Substitutions in a nanobody designed against a Rhizobium aldolase

The target is an aldolase from an unclassified Rhizobium, possibly just one domain of it: MKNESGAETSEPFDSSPLNEIRARRNRLAGYWAGQKLNLSGDDLSAYVEDVHRSDFEIAGDADIIAKLIHDLEAKGITVSEEEMRKLLKSFHRQSLLDSHSTD

The starting nanobody, numbered sequentially along the chain, is: EVQLVESGGGLVQAGGSLRLFCAASGFTIGNYLMAWLRQAPGKRREWVALIFIVVPPNYADSVKDRFTISRDNAKNTVSLQMNSLKPEDTAIYFCARINLRGDMLWGQGTQVTVSS

The two are predicted to dock like this:
Amino acid sequence: MKNESGAETSEPFDSSPLNEIRARRNRLAGYWAGQKLNLSGDDLSAYVEDVHRSDFEIAGDADIIAKLIHDLEAKGITVSEEEMRKLLKSFHRQSLLDSHSTD
Amino acid sequence: EVQLVESGGGLVQAGGSLRLFCAASGFTIGNYLMAWLRQAPGKRREWVALIFIVVPPNYADSVKDRFTISRDNAKNTVSLQMNSLKPEDTAIYFCARINLRGDMLWGQGTQVTVSS
Repeated sequence: MKNESGAETSEPFDSSPLNEIRARRNRLAGYWAGQKLNLSGDDLSAYVEDVHRSDFEIAGDADIIAKLIHDLEAKGITVSEEEMRKLLKSFHRQSLLDSHSTD
Repeated sequence: EVQLVESGGGLVQAGGSLRLFCAASGFTIGNYLMAWLRQAPGKRREWVALIFIVVPPNYADSVKDRFTISRDNAKNTVSLQMNSLKPEDTAIYFCARINLRGDMLWGQGTQVTVSS
């Protein structure tokens, strides 16, 4: 048993391709990080999709967090895991608001 | 009808200031990721500022500390305050609504020209 609840696994594996709330959250994170990396145009769009695709490799948020932290560190931008988890929770809240705004 | 209409552009001398406005109709800006982008002649379109709902705005490094993006949910507008303008800020500035599936709604743009 071991409990490591700090890494949050309330939804340890989400294999649903129709989880639009989670996809929106991931894309918000991608726009946020990609603009701090000075990406623009098609490069930013490609990065946003790369961030979202990293969420499919294991359960939970560990892979997307690792990718975001590593990419930002390559540009000299330090964000701790704790800070990144808080950002993802904020983007989840925004994603819930956006779920009522589809065209 | 969903629309974005930019205004406030013009000719200004280097060192001056301008404030751009983006009026939205047909949707509520408070529910969306909104942005200002710009395109100078012969150059790729670049983002300038991004305004989120729940975290602070992001800015391109080239405009950081000189430009401020804000929104007024009561007036359904996004604005961009541009200070300490430089000739390289000359561009058509566009307001955009970002659909988090990658689509964007664009306004017609407003020209900003900064003379030396």

All structures here are models, and every verdict on binding is a prediction drawn from them, not a measurement.

Round 1 makes F52V and N58R in the binder's CDR2, and the calculation strongly disfavors the pair. In the starting template, F52 rests against target L28, W32 and F91, while N58 hydrogen-bonds to the backbone of target W32 and lies against W32 and K36. The variant has no reliable pose. Valine probably leaves that hydrophobic patch underfilled, and arginine may be unwelcome beside a lysine, but the two effects can't be separated.

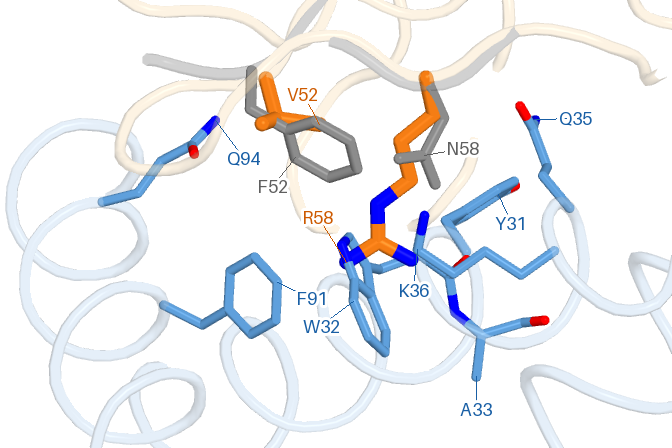
N58R and F52V on the earlier design's pose near target W32, K36 and F91, with old side chains gray, new ones orange and target residues blue. Each close-up shows one of several predicted models, with close polar atoms joined by dashes; only those that persist from model to model count as bonds in the text.

Round 2, with P56G in CDR2 and M104D in CDR3, is disfavored. Neither position touches the target consistently before or after, and binder R101 even loses its close approach to the like-charged target R24. The contacts don't explain this result, though replacing proline with glycine could loosen the loop.

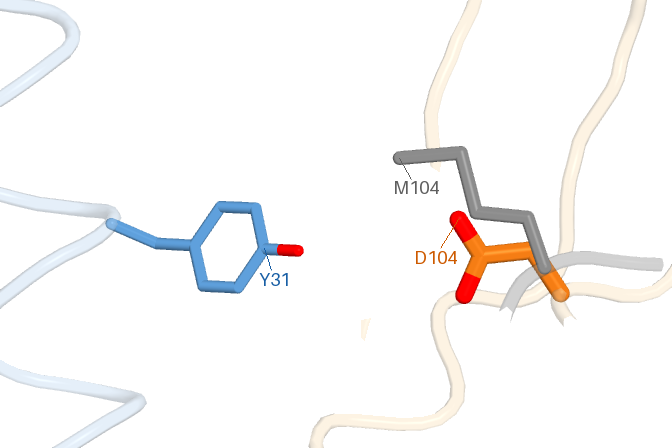
M104D with target Y31.

Round 3 combines M104D with V54G in CDR2 and is strongly disfavored. V54 sits against target S90 and Q94 in the template, and the variant finds no dependable placement. Since M104D costs less when paired with P56G, stripping the side chain from position 54 is the likelier source of the extra damage.

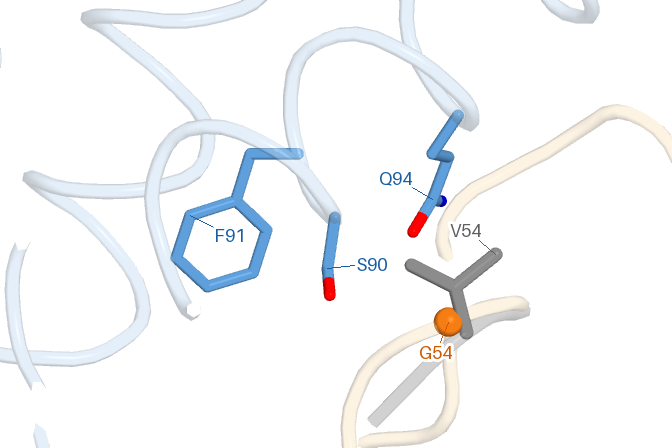
V54G on the earlier design's pose, beside target S90, F91 and Q94.

In round 4, the calculation favors N58T with Y59I, both in CDR2, and they enter the template. T58 gives up the asparagine's hydrogen bond and instead nestles against target W32 and Q35. I59 grazes target Q35, where the tyrosine had no lasting contact, and framework W47 gains a hydrogen bond to the backbone of target G41. Compact, branched side chains may fit this helix surface better, although neither substitution can be credited alone.

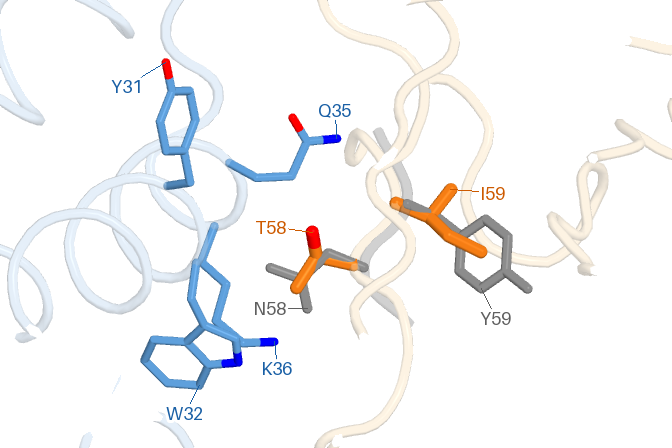
N58T and Y59I with target Y31, W32, Q35 and K36.

Round 5 brings I53V and V54L to CDR2, and this pair is favored and carried forward. V53 keeps the backbone hydrogen bond and packing with target Q94 but drops the contact with target L97. The longer L54 lies against target R93 and Q94, where valine met S90 and Q94. Nearby, binder F52 picks up target Y31 and binder V55 picks up target L87, which suggests the whole loop seats more snugly.

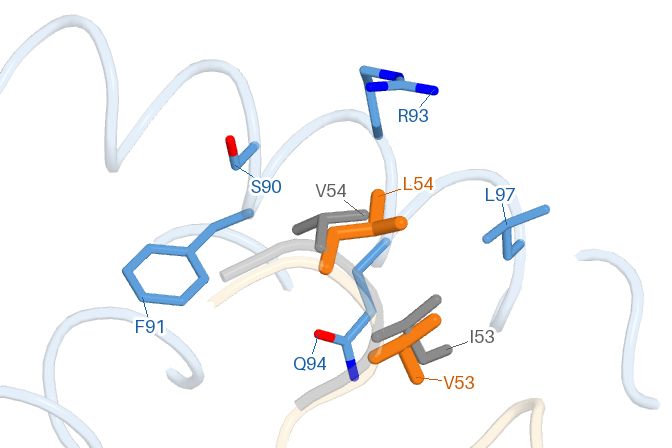
V54L and I53V with target S90, R93, Q94 and L97.

Round 6 tries I98L and L100S in CDR3, which the calculation disfavors by a wide margin. In the template, I98 leans on target Y31, and L100 spans target R24, R27, L28 and Y31. L98 holds no regular contact, and S100 only brushes target A23 and R24. The binder shifts, pulling its F52 off target L28 and Y31 and its L54 off target Q94. These CDR3 hydrophobes seem to help hold CDR2 in place too.

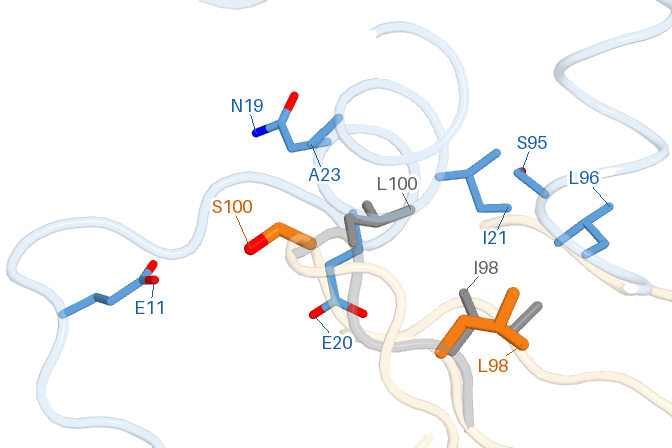
L100S and I98L, with the old binder laid onto the new pose, near target N19, E20, I21 and A23.

Round 7 puts L50T and L54Q into CDR2 and is heavily disfavored. T50 trades packing on target Y31 and Q35 for a hydrogen bond to Q35, and Q54 meets target S90 and R93 in place of R93 and Q94. Binder W47 gains target Q35 but loses Y31, binder L33 loses target L28, and framework R45 loses its backbone hydrogen bond with target G41. One new polar bond apparently can't repay that much lost contact.

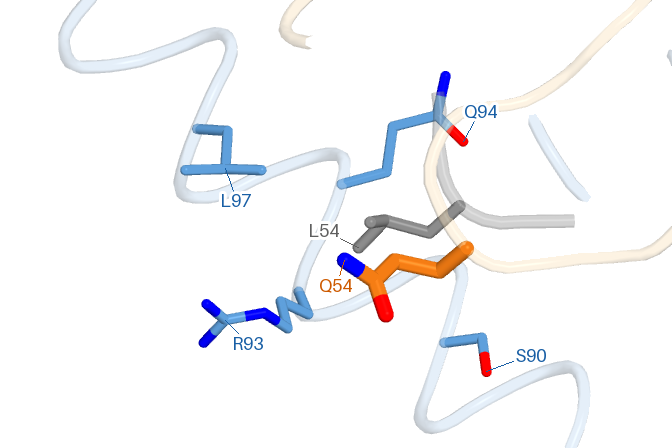
L54Q with target S90, R93, Q94 and L97.

For round 8 the substitutions are L54D and the reversion T58N, both in CDR2, and they are strongly disfavored. D54 forms a salt bridge with target R93 in place of leucine's packing. N58 hydrogen-bonds to target W32 and Q35 but no longer packs against W32. Binder R45 also loses its bond with target G41, and binder L100 loses target R27. The added polar bonds look attractive, but such groups must shed water to pair up, which may make them worth less than the packing they replace.

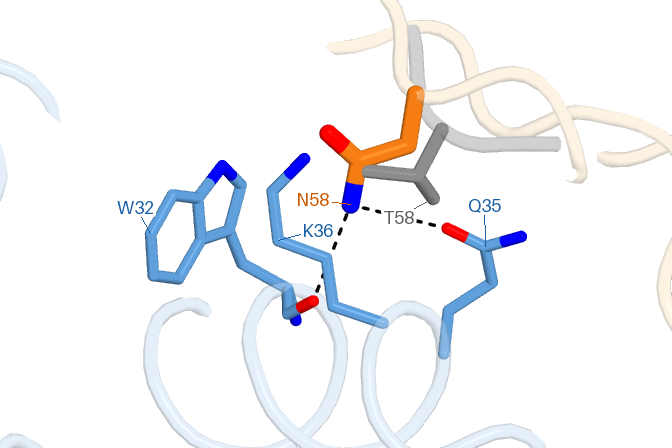
T58N with target W32, Q35 and K36.

Round 9 pairs V53L with the reversion I59Y in CDR2, and the calculation comes down firmly against it. The template's V53 packs and hydrogen-bonds with target Q94, and its I59 just reaches target Q35. The variant can't be placed with confidence. Tyrosine at 59 is compatible with the starting pose, so I suspect position 53 prefers the beta-branched shape of valine or isoleucine, though that isn't tested alone.

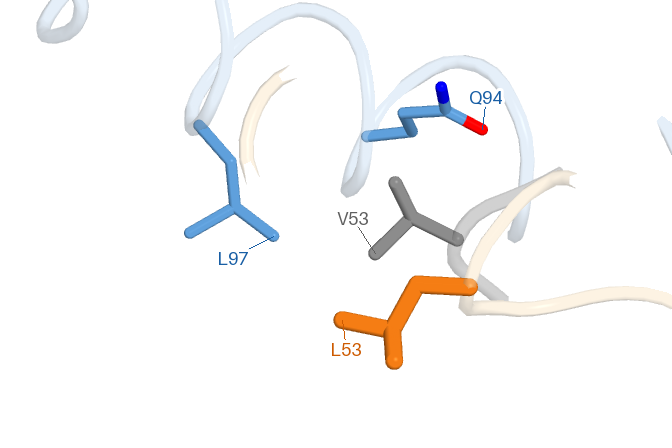
V53L on the earlier design's pose, beside target Q94 and L97.

Round 10, Y32W in CDR1 plus V55A in CDR2, is disfavored. Binder Y32 rests on target S101, whereas the tryptophan only skims target D103. A55 still reaches target F91 but loses L87. Both positions end up with less contact, so either could be responsible.

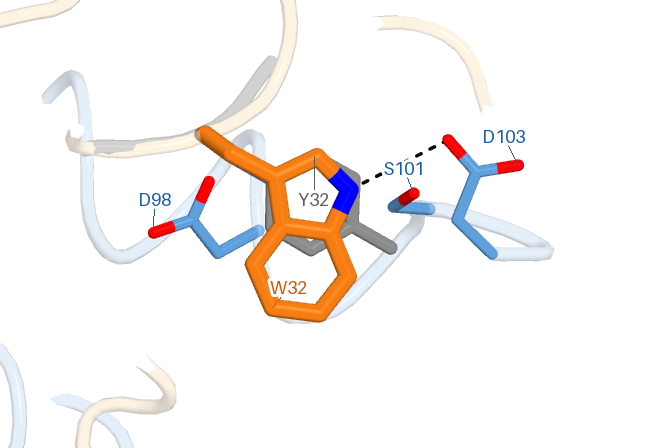
Y32W with target D98, S101 and D103.

Round 11 changes CDR1 with N31S and L33D, and the result is strongly disfavored. Binder N31 hydrogen-bonds to target S101 in the template, and binder L33 covers target L28 and Y31. No convincing pose emerges for the variant. Burying a carboxylate against a leucine and an aromatic ring is usually costly, making L33D the more plausible cause.

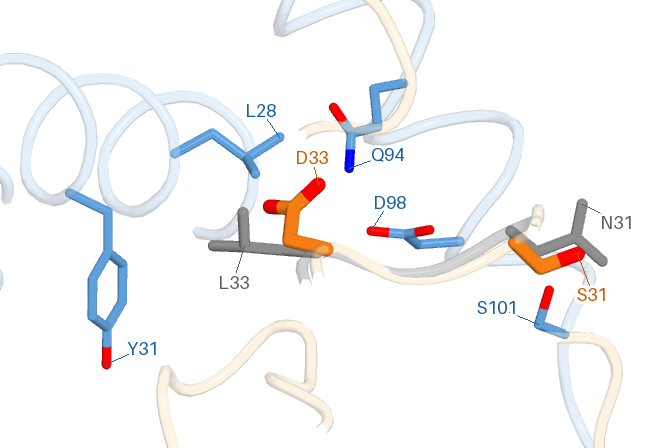
L33D and N31S on the earlier design's pose, near target L28, Y31 and S101.

In round 12, L33W in CDR1 and L54Y in CDR2 are sharply disfavored by the calculation. The leucines they replace sit on target L28 and Y31 and on target R93 and Q94, respectively, and the model no longer settles on a pose. Large rings may simply be too bulky at one or both sites.

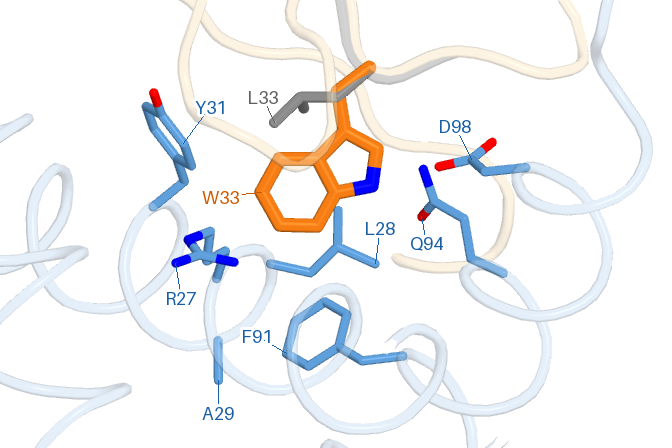
L33W on the earlier design's pose, near target L28, Y31 and F91.

Round 13 takes the reversion V53I in CDR2 together with L100Q in CDR3, and it is disfavored. I53 makes the same contacts with target Q94 as valine. Q100 keeps only target R24, giving up R27, L28 and Y31, and neighboring binder R101 loses its salt bridge with target E20. The visible losses are in CDR3, consistent with round 6 in suggesting that position 100 needs a nonpolar side chain.

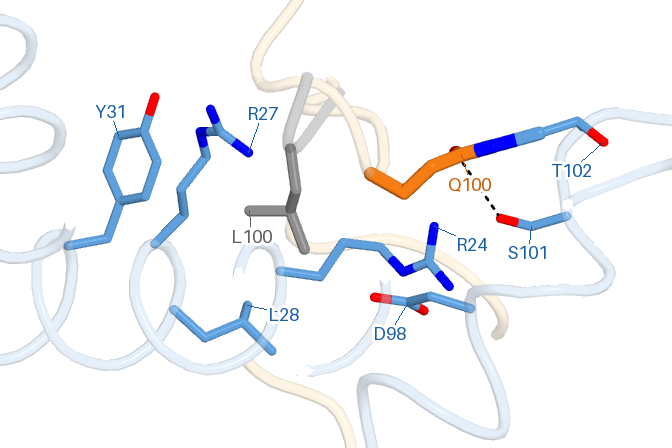
L100Q with target R24, R27, L28 and Y31.

Round 14 introduces T28N in CDR1 and F52S in CDR2, a combination that is strongly disfavored. Binder T28 has only a glancing contact with target D103, but F52 is surrounded by target L28, Y31, W32 and F91. The variant lacks a trustworthy pose. As in round 1, losing the phenyl ring from this largely aromatic cluster is the probable problem.

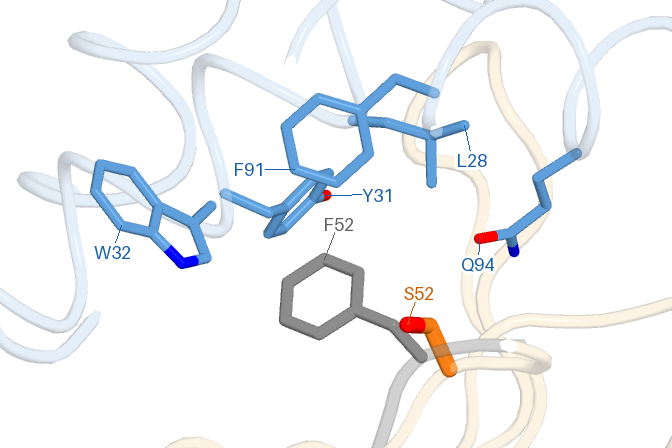
F52S on the earlier design's pose, among target L28, Y31, W32 and F91.

Round 15 makes Y32R in CDR1 and L50I in CDR2, and the calculation favors them, so both join the template. Binder R32 exchanges tyrosine's packing on target S101 for a salt bridge with target D103, while I50 preserves the contacts with target Y31 and Q35. In the framework, W47 gains a backbone hydrogen bond to target Q35 and D61 a hydrogen bond to target N38. A long cationic side chain plausibly suits the target's acidic tail, and this charge pair leaves the hydrophobic center intact, but L50I may contribute as well.

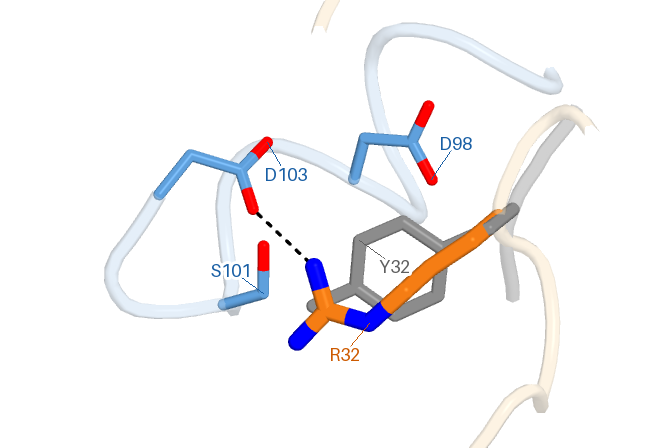
Y32R with target D98, S101 and D103.

Round 16, with I59V in CDR2 and I98R in CDR3, is heavily disfavored. In the template, I59 hardly meets target Q35, while I98 lies against target Y31. The variant yields no credible placement. Trimming a marginal contact seems less serious than putting a charge into the packing around target Y31, close to target R27.

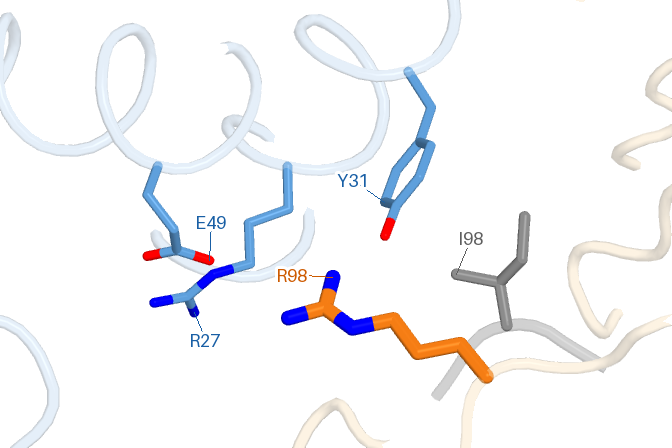
I98R on the earlier design's pose, near target R27, Y31 and E49.

Round 17 tests I98F and R101K in CDR3, and the calculation strongly disfavors them. F98 still contacts target Y31, but K101 fails to keep arginine's salt bridge with target E20. Framework R44 loses its salt bridge with target D43, and binder R45 and W47 lose backbone hydrogen bonds with target G41 and Q35. Lysine's shorter reach may matter, or the bulkier ring may tilt the binder.

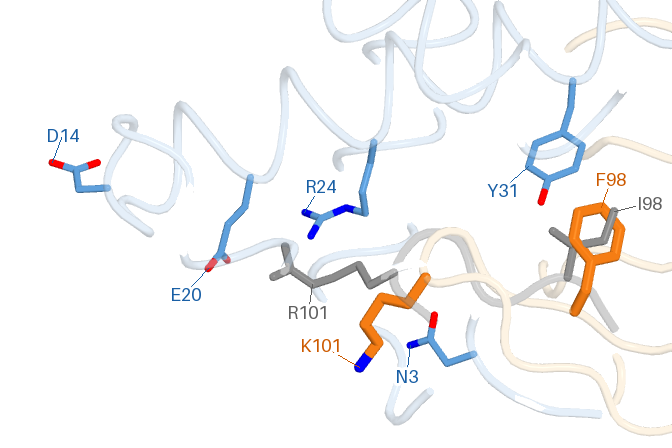
R101K and I98F with target E20, R24 and Y31.

The best design overall is the template from round 15, carrying Y32R, L50I, I53V, V54L, N58T and Y59I. Its interface is modelled with confidence, and the calculation strongly favors it over the start.

Its sequence is: EVQLVESGGGLVQAGGSLRLFCAASGFTIGNRLMAWLRQAPGKRREWVAIIFVLVPPTIADSVKDRFTISRDNAKNTVSLQMNSLKPEDTAIYFCARINLRGDMLWGQGTQVTVSS

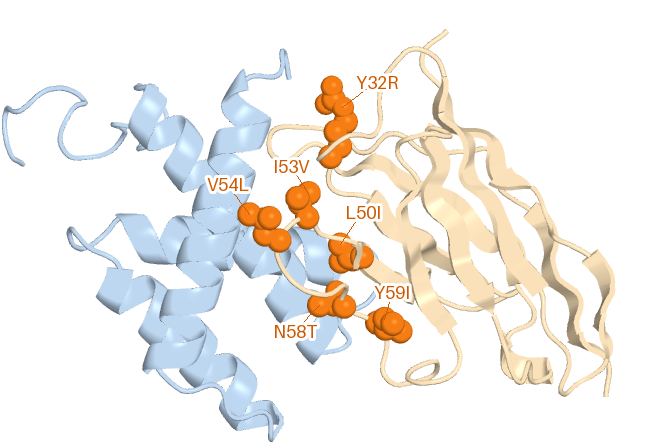
The final complex, with the target pale blue, the binder pale orange and side chains that differ from the start as orange spheres.

For this target, the predictions favor a hydrophobic center over target L28, Y31, W32 and F91. On the binder, that means a phenyl ring at 52 and medium aliphatic side chains at 33, 50, 98 and 100. Along the target helix from L87 to Q94, they favor V53, L54 and V55, with the backbone of 53 bonded to Q94. Compact T58, paired with I59, suits the surface around target W32 and Q35.

Charges do best around the rim, where binder R32, R44 and R101 pair with target D103, D43 and E20. The framework also takes part, through binder R45, W47, V48 and D61 along target Q35 to L44.

Since substitutions come in pairs, preferences at single positions remain inferences. The predictions argue against shrinking 52, putting polar or charged groups at 33, 50, 54, 98 or 100, and crowding 33, 54 or 98 with large rings. Above all, they disfavor trading established hydrophobic packing at the center for a new hydrogen bond or salt bridge.